Student: A tryptophan stands out on one strand of this site, amid many lysines and arginines. The target is the protein component of bacterial ribonuclease P: MKEPRSLTNRAQYTLVYRQGKVWVTSLLVMKAMLNGLSLSRYGFAVTKKVGKAVQRNRLKRLLREIMRLQSLRPGWDIVLIARPAVVNTDYHQLEQAVTKLLDRAKLLESNEWLN

The starting minibinder is: QELENYGGILLSEFDAELLAAGALVEAADLDEELDDEEANEIFGSKENREYFIKLYNENKERREQLVEQLDERGFVFEVSYDPKTGELSARPLQ

This is the structural model for those sequences.
């Protein structure tokens, strides 16, 4: 793997699309599945339906920066899919949406005491 | 006729199906690299895919209202699919 935190080819994306569990908010759809590895990987889908090339590139950059800073639980392949409403959001709104998705799907590492 | 209460939002069984169908349709529609066979596999069959697309297109306004209402109250909804029965549902998580 050249970059262990990124999904980089179509076969990896297709597997997540076919077998992943799905979570949804007003801004994003997230698909995720266990990958059998000791780390988590992530990728993004921002189609032409979301906006023009400049806006799509901005969104990919924002999403990538947000995900890079997340403390992900190991062993998950994750794809974030931008819904069209995302074009009207700023960094803070997008970050909150990503964090809420990860939290509700239990994909964030926790400092909780185990009982 | 049965309604489930999620933070003051009442969801019918049809509403849950609508949310779930919409999530799958949007995810497949937003991935421009899927061919028809791959897309049909995501839905379990061509017939299921056609049904869910029809359901999505015919109820788009209602679905978007539900998604926004749930999101405003801090819910994320999880989509479940049973390949043996073809049943598709959504469950709000808070």
């Amino acid at each position: 793997m050249k970059e262990p935190r990124s999904l980089t080819n179509r076969a990896q994306y297709t597997l997540v699309y076919r077998q992943g569990k799905v979570w949804v908010t007003s801004l994003l759809v997230m698909k995720a599945m266990l990958n059998g590895l000791s780390l988590s990987r992530y990728g993004f889908a921002v189609t032409k339906k979301v906006g023009k090339a400049v806006q799509r590139n901005r969104l990919k950059r924002l999403l990538r920066e947000i995900m890079r800073l997340q403390s992900l639980r190991p062993g998950w392949d994750i794809v974030l899919i931008a819904r069209p409403a995302v074009v009207n959001t700023d960094y803070h709104q997008l970050e909150q949406a990503v964090t809420k998705l990860l939290d509700r799907a239990k994909l964030l590492e926790s400092n909780e005491w185990l009982n | 006729q049965e309604l489930e209460n999620y933070g003051g939002i009442l969801l019918s069984e049809f509403d849950a199906e609508l949310l779930a169908a919409g999530a799958l349709v949007e995810a497949a529609d937003l991935d421009e690299e899927l061919d028809d066979e791959e897309a049909n596999e995501i839905f379990g069959s061509k017939e299921n895919r056609e049904y869910f697309i029809k359901l999505y297109n015919e109820n788009k306004e209602r679905r978007e209202q539900l998604v926004e209402q749930l999101d405003e109250r801090g819910f994320v909804f999880e989509v479940s699919y049973d390949p043996k029965t073809g049943e598709l549902s959504a469950r709000p998580l808070q």

How do they meet?

Tutor: Every structure and outcome here is computed from a modeled interface rather than measured. Binder strand 3 pairs with the target strand carrying that tryptophan, W23. Binder helix 1 lies against target T47 and I81, helix 3 meets target S26, and acidic side chains face the surrounding positive charges.

Student: Would the L93D variant be a stronger or a weaker candidate for binding?

Tutor: Weaker, by prediction. Leucine on binder strand 4 grazes target W23 and R104, while aspartate only grazes R104 and forms no salt bridge. Binder E64 also loses its bridge to target R83. A nonpolar side chain may suit this edge better.

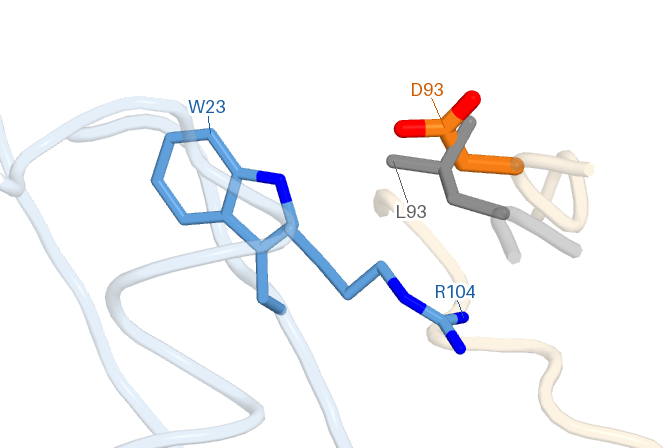
L93D, with the old side chain gray, the new one orange and target W23 and R104 blue. Each close-up shows one of several predicted models, with close polar atoms joined by dashes; some don't hold up in repeat predictions, and the text doesn't count them.

Student: How does V67I affect affinity?

Tutor: Predicted affinity increases, making this the incumbent, the design that further changes build on. Both residues rest against target S26 from helix 3, so isoleucine's extra carbon probably fills the space more snugly.

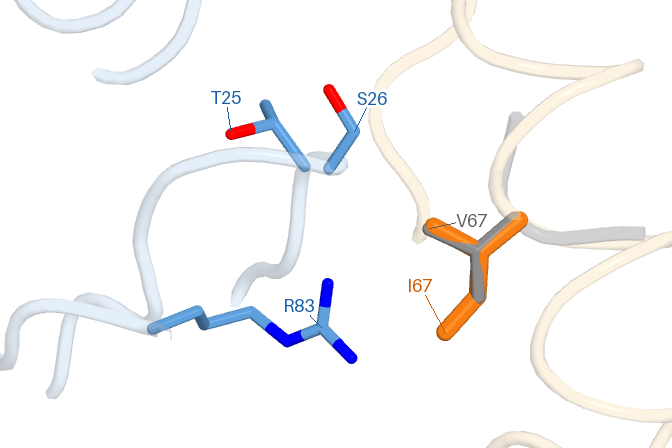
V67I beside target T25, S26 and R83.

Student: Which direction does affinity move with L30E?

Tutor: In the model it stays put, so leucine remains. Glutamate in helix 1 still lies against target T47 but gives up I81, suggesting that leucine's contact there brings little net benefit.

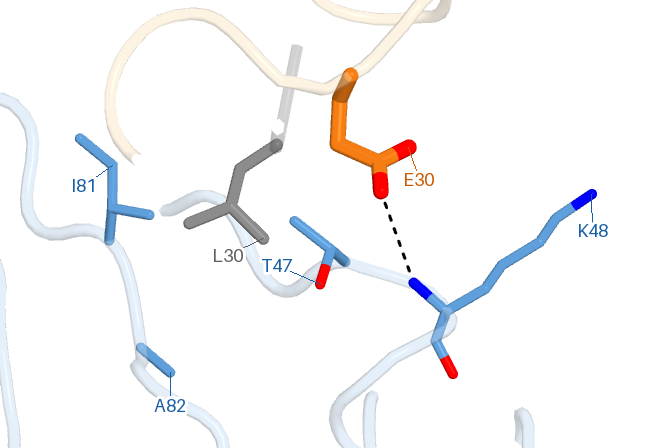
L30E beside target T47, K48 and I81.

Student: Is E33D a stronger or a weaker candidate?

Tutor: Neither; it is predicted to be equivalent. The shorter loop residue loses its salt bridge and backbone hydrogen bond to target R10. Such exposed contacts may be worth little because water competes for them.

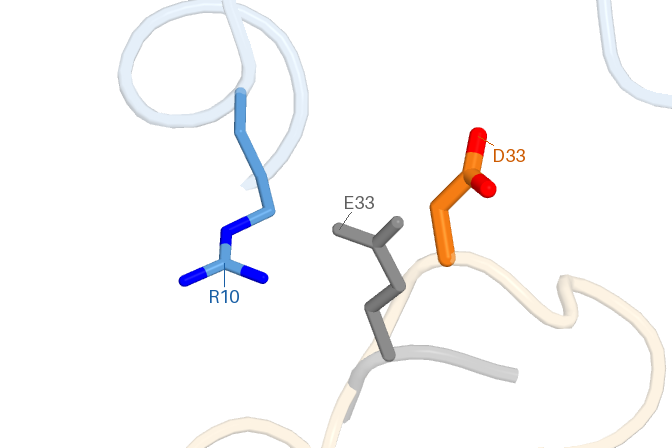
E33D beside target R10.

Student: Evaluate the effect of L30A on affinity.

Tutor: Computed affinity increases, and the change is kept. Alanine nestles against target A45 and T47, while binder A27 takes over the contact with target I81 and gains a backbone hydrogen bond to Y17. Binder Y56 hydrogen-bonds to target K49, and binder R63 no longer sits near the like-charged target R83. Less bulk seems to let helix 1 settle better.

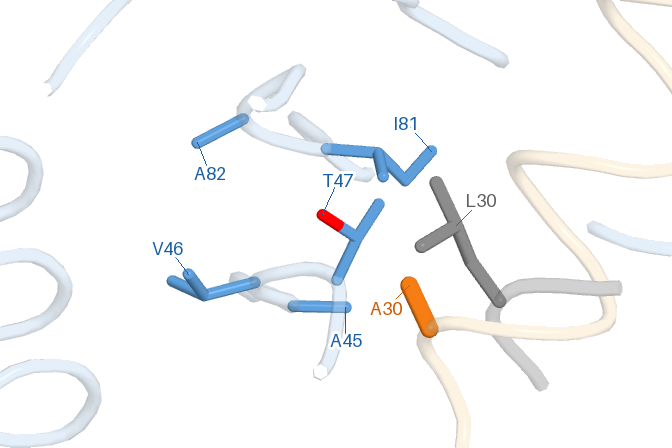
L30A beside target A45, T47 and I81.

Student: Which way does affinity go with E32Y/E41W/V79S?

Tutor: Downward, the model says. Loop residue 32 trades its salt bridge with target R56 for contacts with R10 and Y13. The helix 2 tryptophan spreads over target T14, L15 and R18. Serine preserves the strand pairing but loses valine's packing against target V22, and binder A30 leaves its seat. No single change can be blamed.

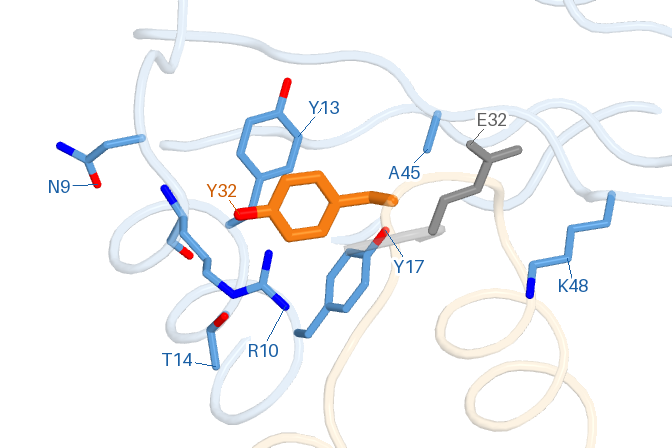
E32Y beside target R10, Y13 and K48.

Student: Would L3F bind more strongly or more weakly?

Tutor: Neither, by prediction. This loop position makes no lasting contact with the target as either residue.

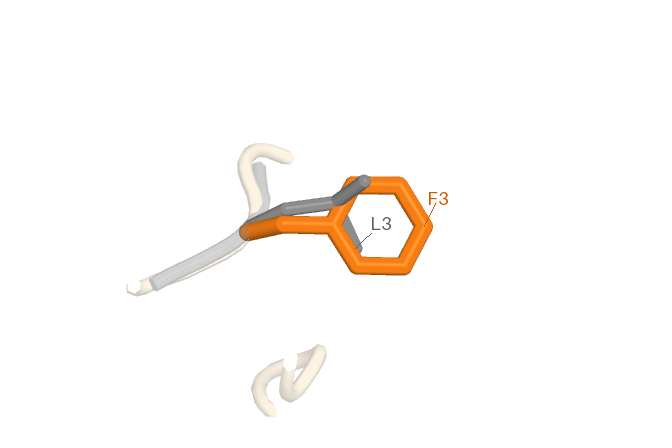
L3F, with no target residue close enough to draw.

Student: What does Q65E do to affinity?

Tutor: Nothing discernible in the model. Neither residue reaches the target from helix 3, and binder E38 loses contact with target T14. Extra negative charge alone seems insufficient here.

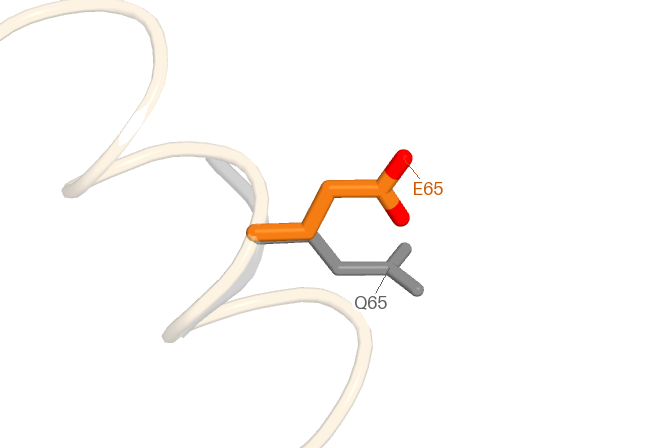
Q65E, with no target residue nearby.

Student: Where does affinity move with A20G?

Tutor: It is expected to stay put. This helix 1 position is off the interface before and after. Some contacts elsewhere lapse, including binder Y56's hydrogen bond to target K49, without evident cost.

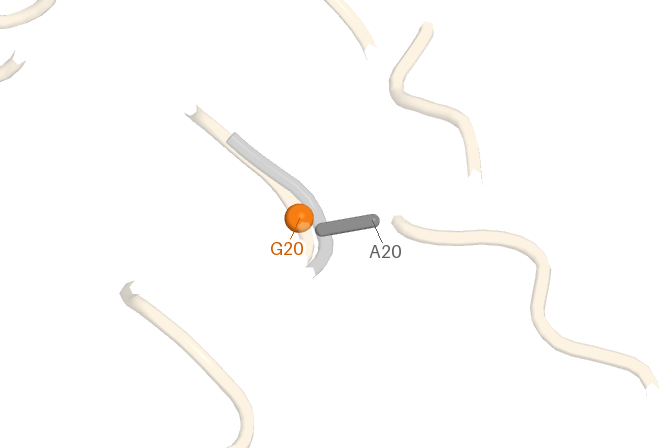
A20G, with no target residue in drawing range.

Student: Is E78Q stronger or weaker?

Tutor: Its predicted binding is about equal. Glutamine on strand 3 loses the salt bridge to target K21 but still leans on W23, so that bridge appears dispensable.

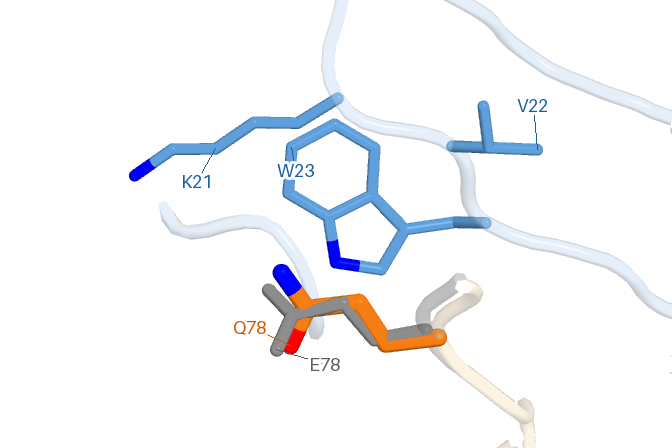
E78Q beside target K21, V22 and W23.

Student: What is the effect of I67R?

Tutor: Modeled affinity decreases. Arginine still meets target S26 and reaches A85, but binder A27 loses its bond to target Y17, and binder E33 and E38 lose bonds to target R10. A long, positive side chain near target R83 may shift the whole binder.

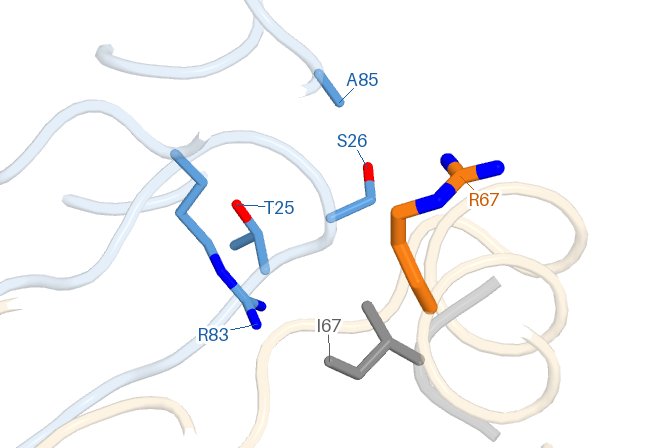
I67R beside target S26, R83 and A85.

Student: Which direction does I9V/Q65E/L93I take affinity?

Tutor: Upward, by prediction, and all three changes enter the incumbent. Residue 93 now lies against target R104, which it only brushed before, and binder A23 and I67 gain contact with target V24. Positions 9 and 65 stay off the interface. L93I is a plausible contributor, but this design does not isolate it.

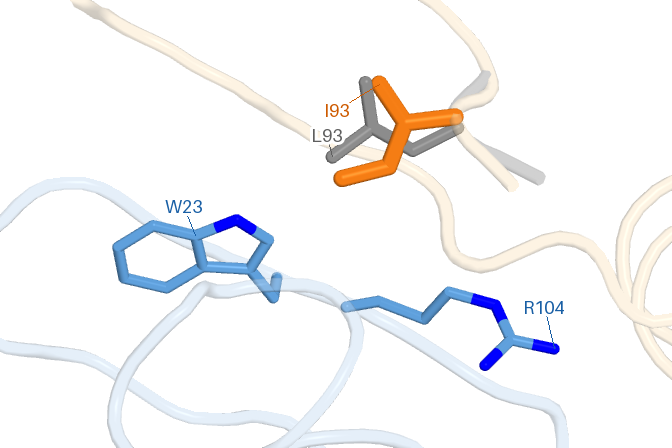
L93I beside target W23 and R104.

Student: Would I67V/E68R/D71N be a stronger or a weaker candidate?

Tutor: Much weaker, the prediction says. Along helix 3, valine loses target V24 and T25, and arginine finds no steady partner where glutamate skimmed S26. Asparagine keeps a hydrogen bond to target S26 but loses aspartate's bonds to the S26 backbone and to K100, including the salt bridge. Poorer packing and a more positive helix probably both hurt against this basic surface.

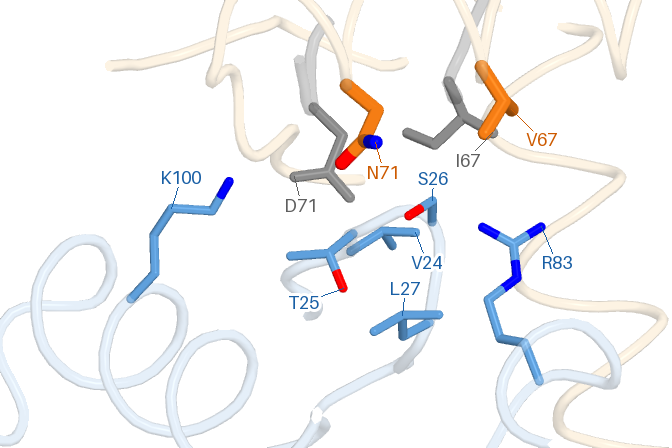
D71N and I67V beside target V24, T25, S26 and K100.

Student: Evaluate F77T.

Tutor: It has no discernible effect on computed affinity. Threonine retains the main-chain hydrogen bond with target V24 and also rests against it. Strand pairing needs no aromatic ring, and threonine generally suits strands.

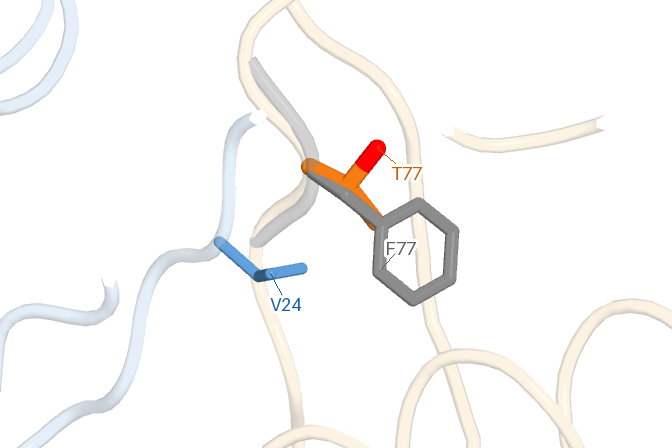
F77T beside target V24.

Student: Which way does E26D move affinity?

Tutor: Nowhere, in the model. The shorter acid on helix 1 still bridges to target R83 and now touches T47, so either length seems to serve.

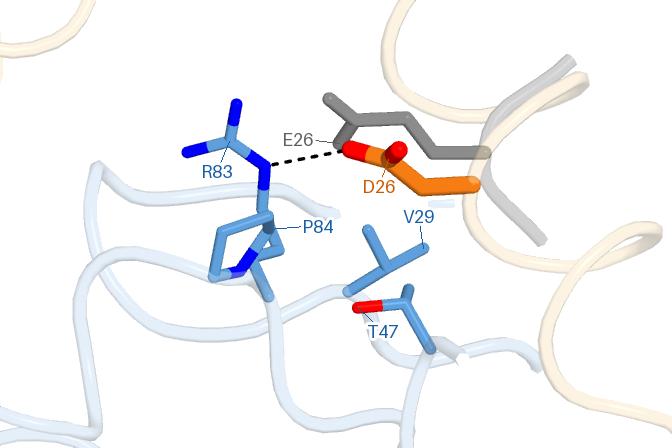
E26D beside target T47 and R83.

Student: Is A27L/A30F/E41W stronger or weaker?

Tutor: Far weaker, by prediction. Leucine reaches target K31 but loses the backbone bond to Y17. Phenylalanine leaves target A45 for I81, R83 and P84, and tryptophan replaces a salt bridge to target R18 with packing. The added bulk may prop helix 1 out of position, though the changes cannot be separated.

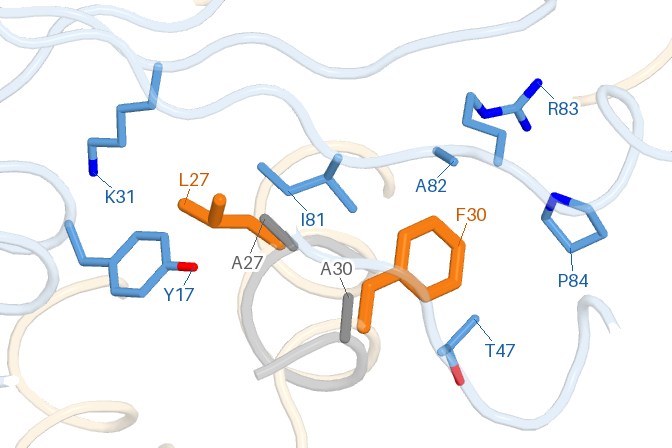
A30F and A27L beside target Y17, K31, I81 and R83.

Student: How does A30E/F75Y/E78Q affect affinity?

Tutor: Predicted affinity falls sharply. Residue 30 loses target A45, loop residue 75 its backbone bond to target K100, and residue 78 its bridge to target K21. Binder A23 and A27 lose contacts too. Since E78Q alone is neutral in an earlier design, suspicion leans toward the other two changes.

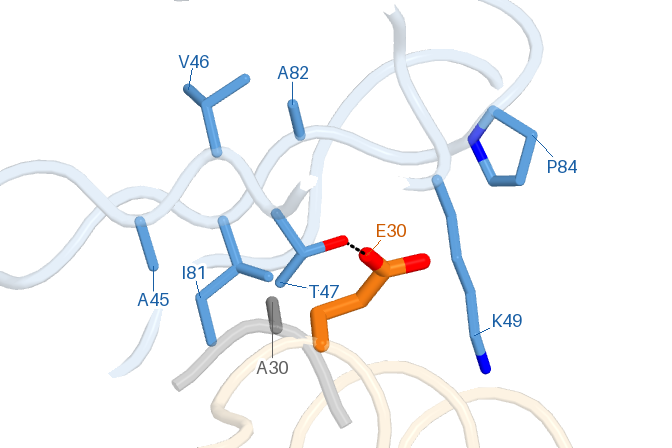
A30E beside target A45, T47 and I81.

Student: Where does affinity go with A30E/E33D/D71E?

Tutor: Steeply downward, in the model. E30 gains hydrogen bonds to target T47 and K48 but loses A45, and binder A23 and A27 again lose their contacts. D33 drops the salt bridge to target R10, while E71 keeps everything but the backbone bond to target K100. A displaced helix 1 is a likely cause, though unproven.

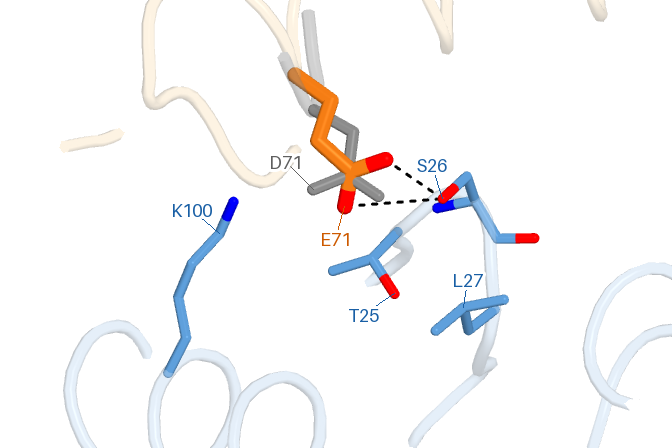
D71E beside target S26 and K100.

Student: Would F75V bind more strongly or more weakly?

Tutor: More weakly, by prediction. The backbone bond to target K100 disappears, and valine only skims target V24 and T25, both of which binder I67 loses. Binder E64 also parts from target R83. Phenylalanine may help hold this loop and helix 3 in place.

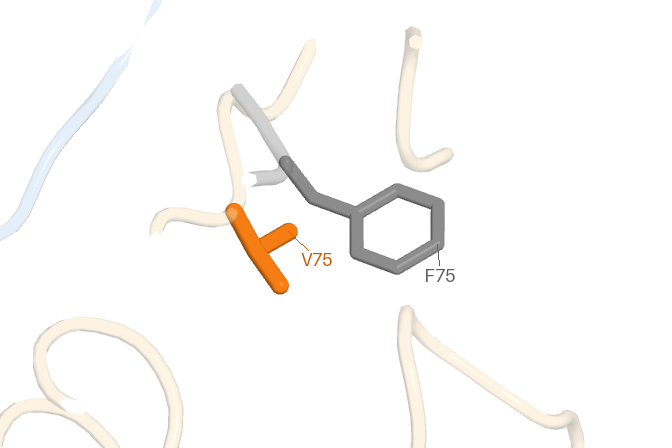
F75V, with no target residue near enough to show.

Student: Which design is best overall?

Tutor: The incumbent, carrying I9V/L30A/Q65E/V67I/L93I. It is predicted to bind far better than the start, with a confidently modeled interface: QELENYGGVLLSEFDAELLAAGALVEAADADEELDDEEANEIFGSKENREYFIKLYNENKERREELIEQLDERGFVFEVSYDPKTGELSARPIQ

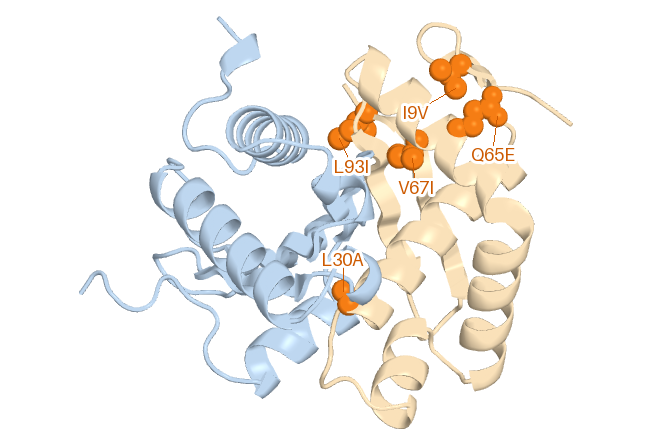
The final complex, with the target pale blue, the binder pale orange and side chains that differ from the start as orange spheres.

Student: What does this target want from a binder?

Tutor: The predictions favor a paired strand flanked by closely fitting helices. Binder positions 77 and 79 bond through their backbones to target V24 and V22, while binder V76 sits among target W23, L101 and R104. Small alanine is favored at 30, beside A27, with isoleucine at 67, phenylalanine at 75 and probably a nonpolar residue at 93.

Around these, the favored design sets acids against positive charges: binder D71 at target K100, E26 and E64 at target R83, and E32 at target R56. The bridges from binder 33 and 78 appear individually expendable. The predictions discourage arginine at 67, aspartate at 93 and valine at 75. Combined changes also warn, less certainly, against crowding positions 27 and 30 or making helix 3 more positive.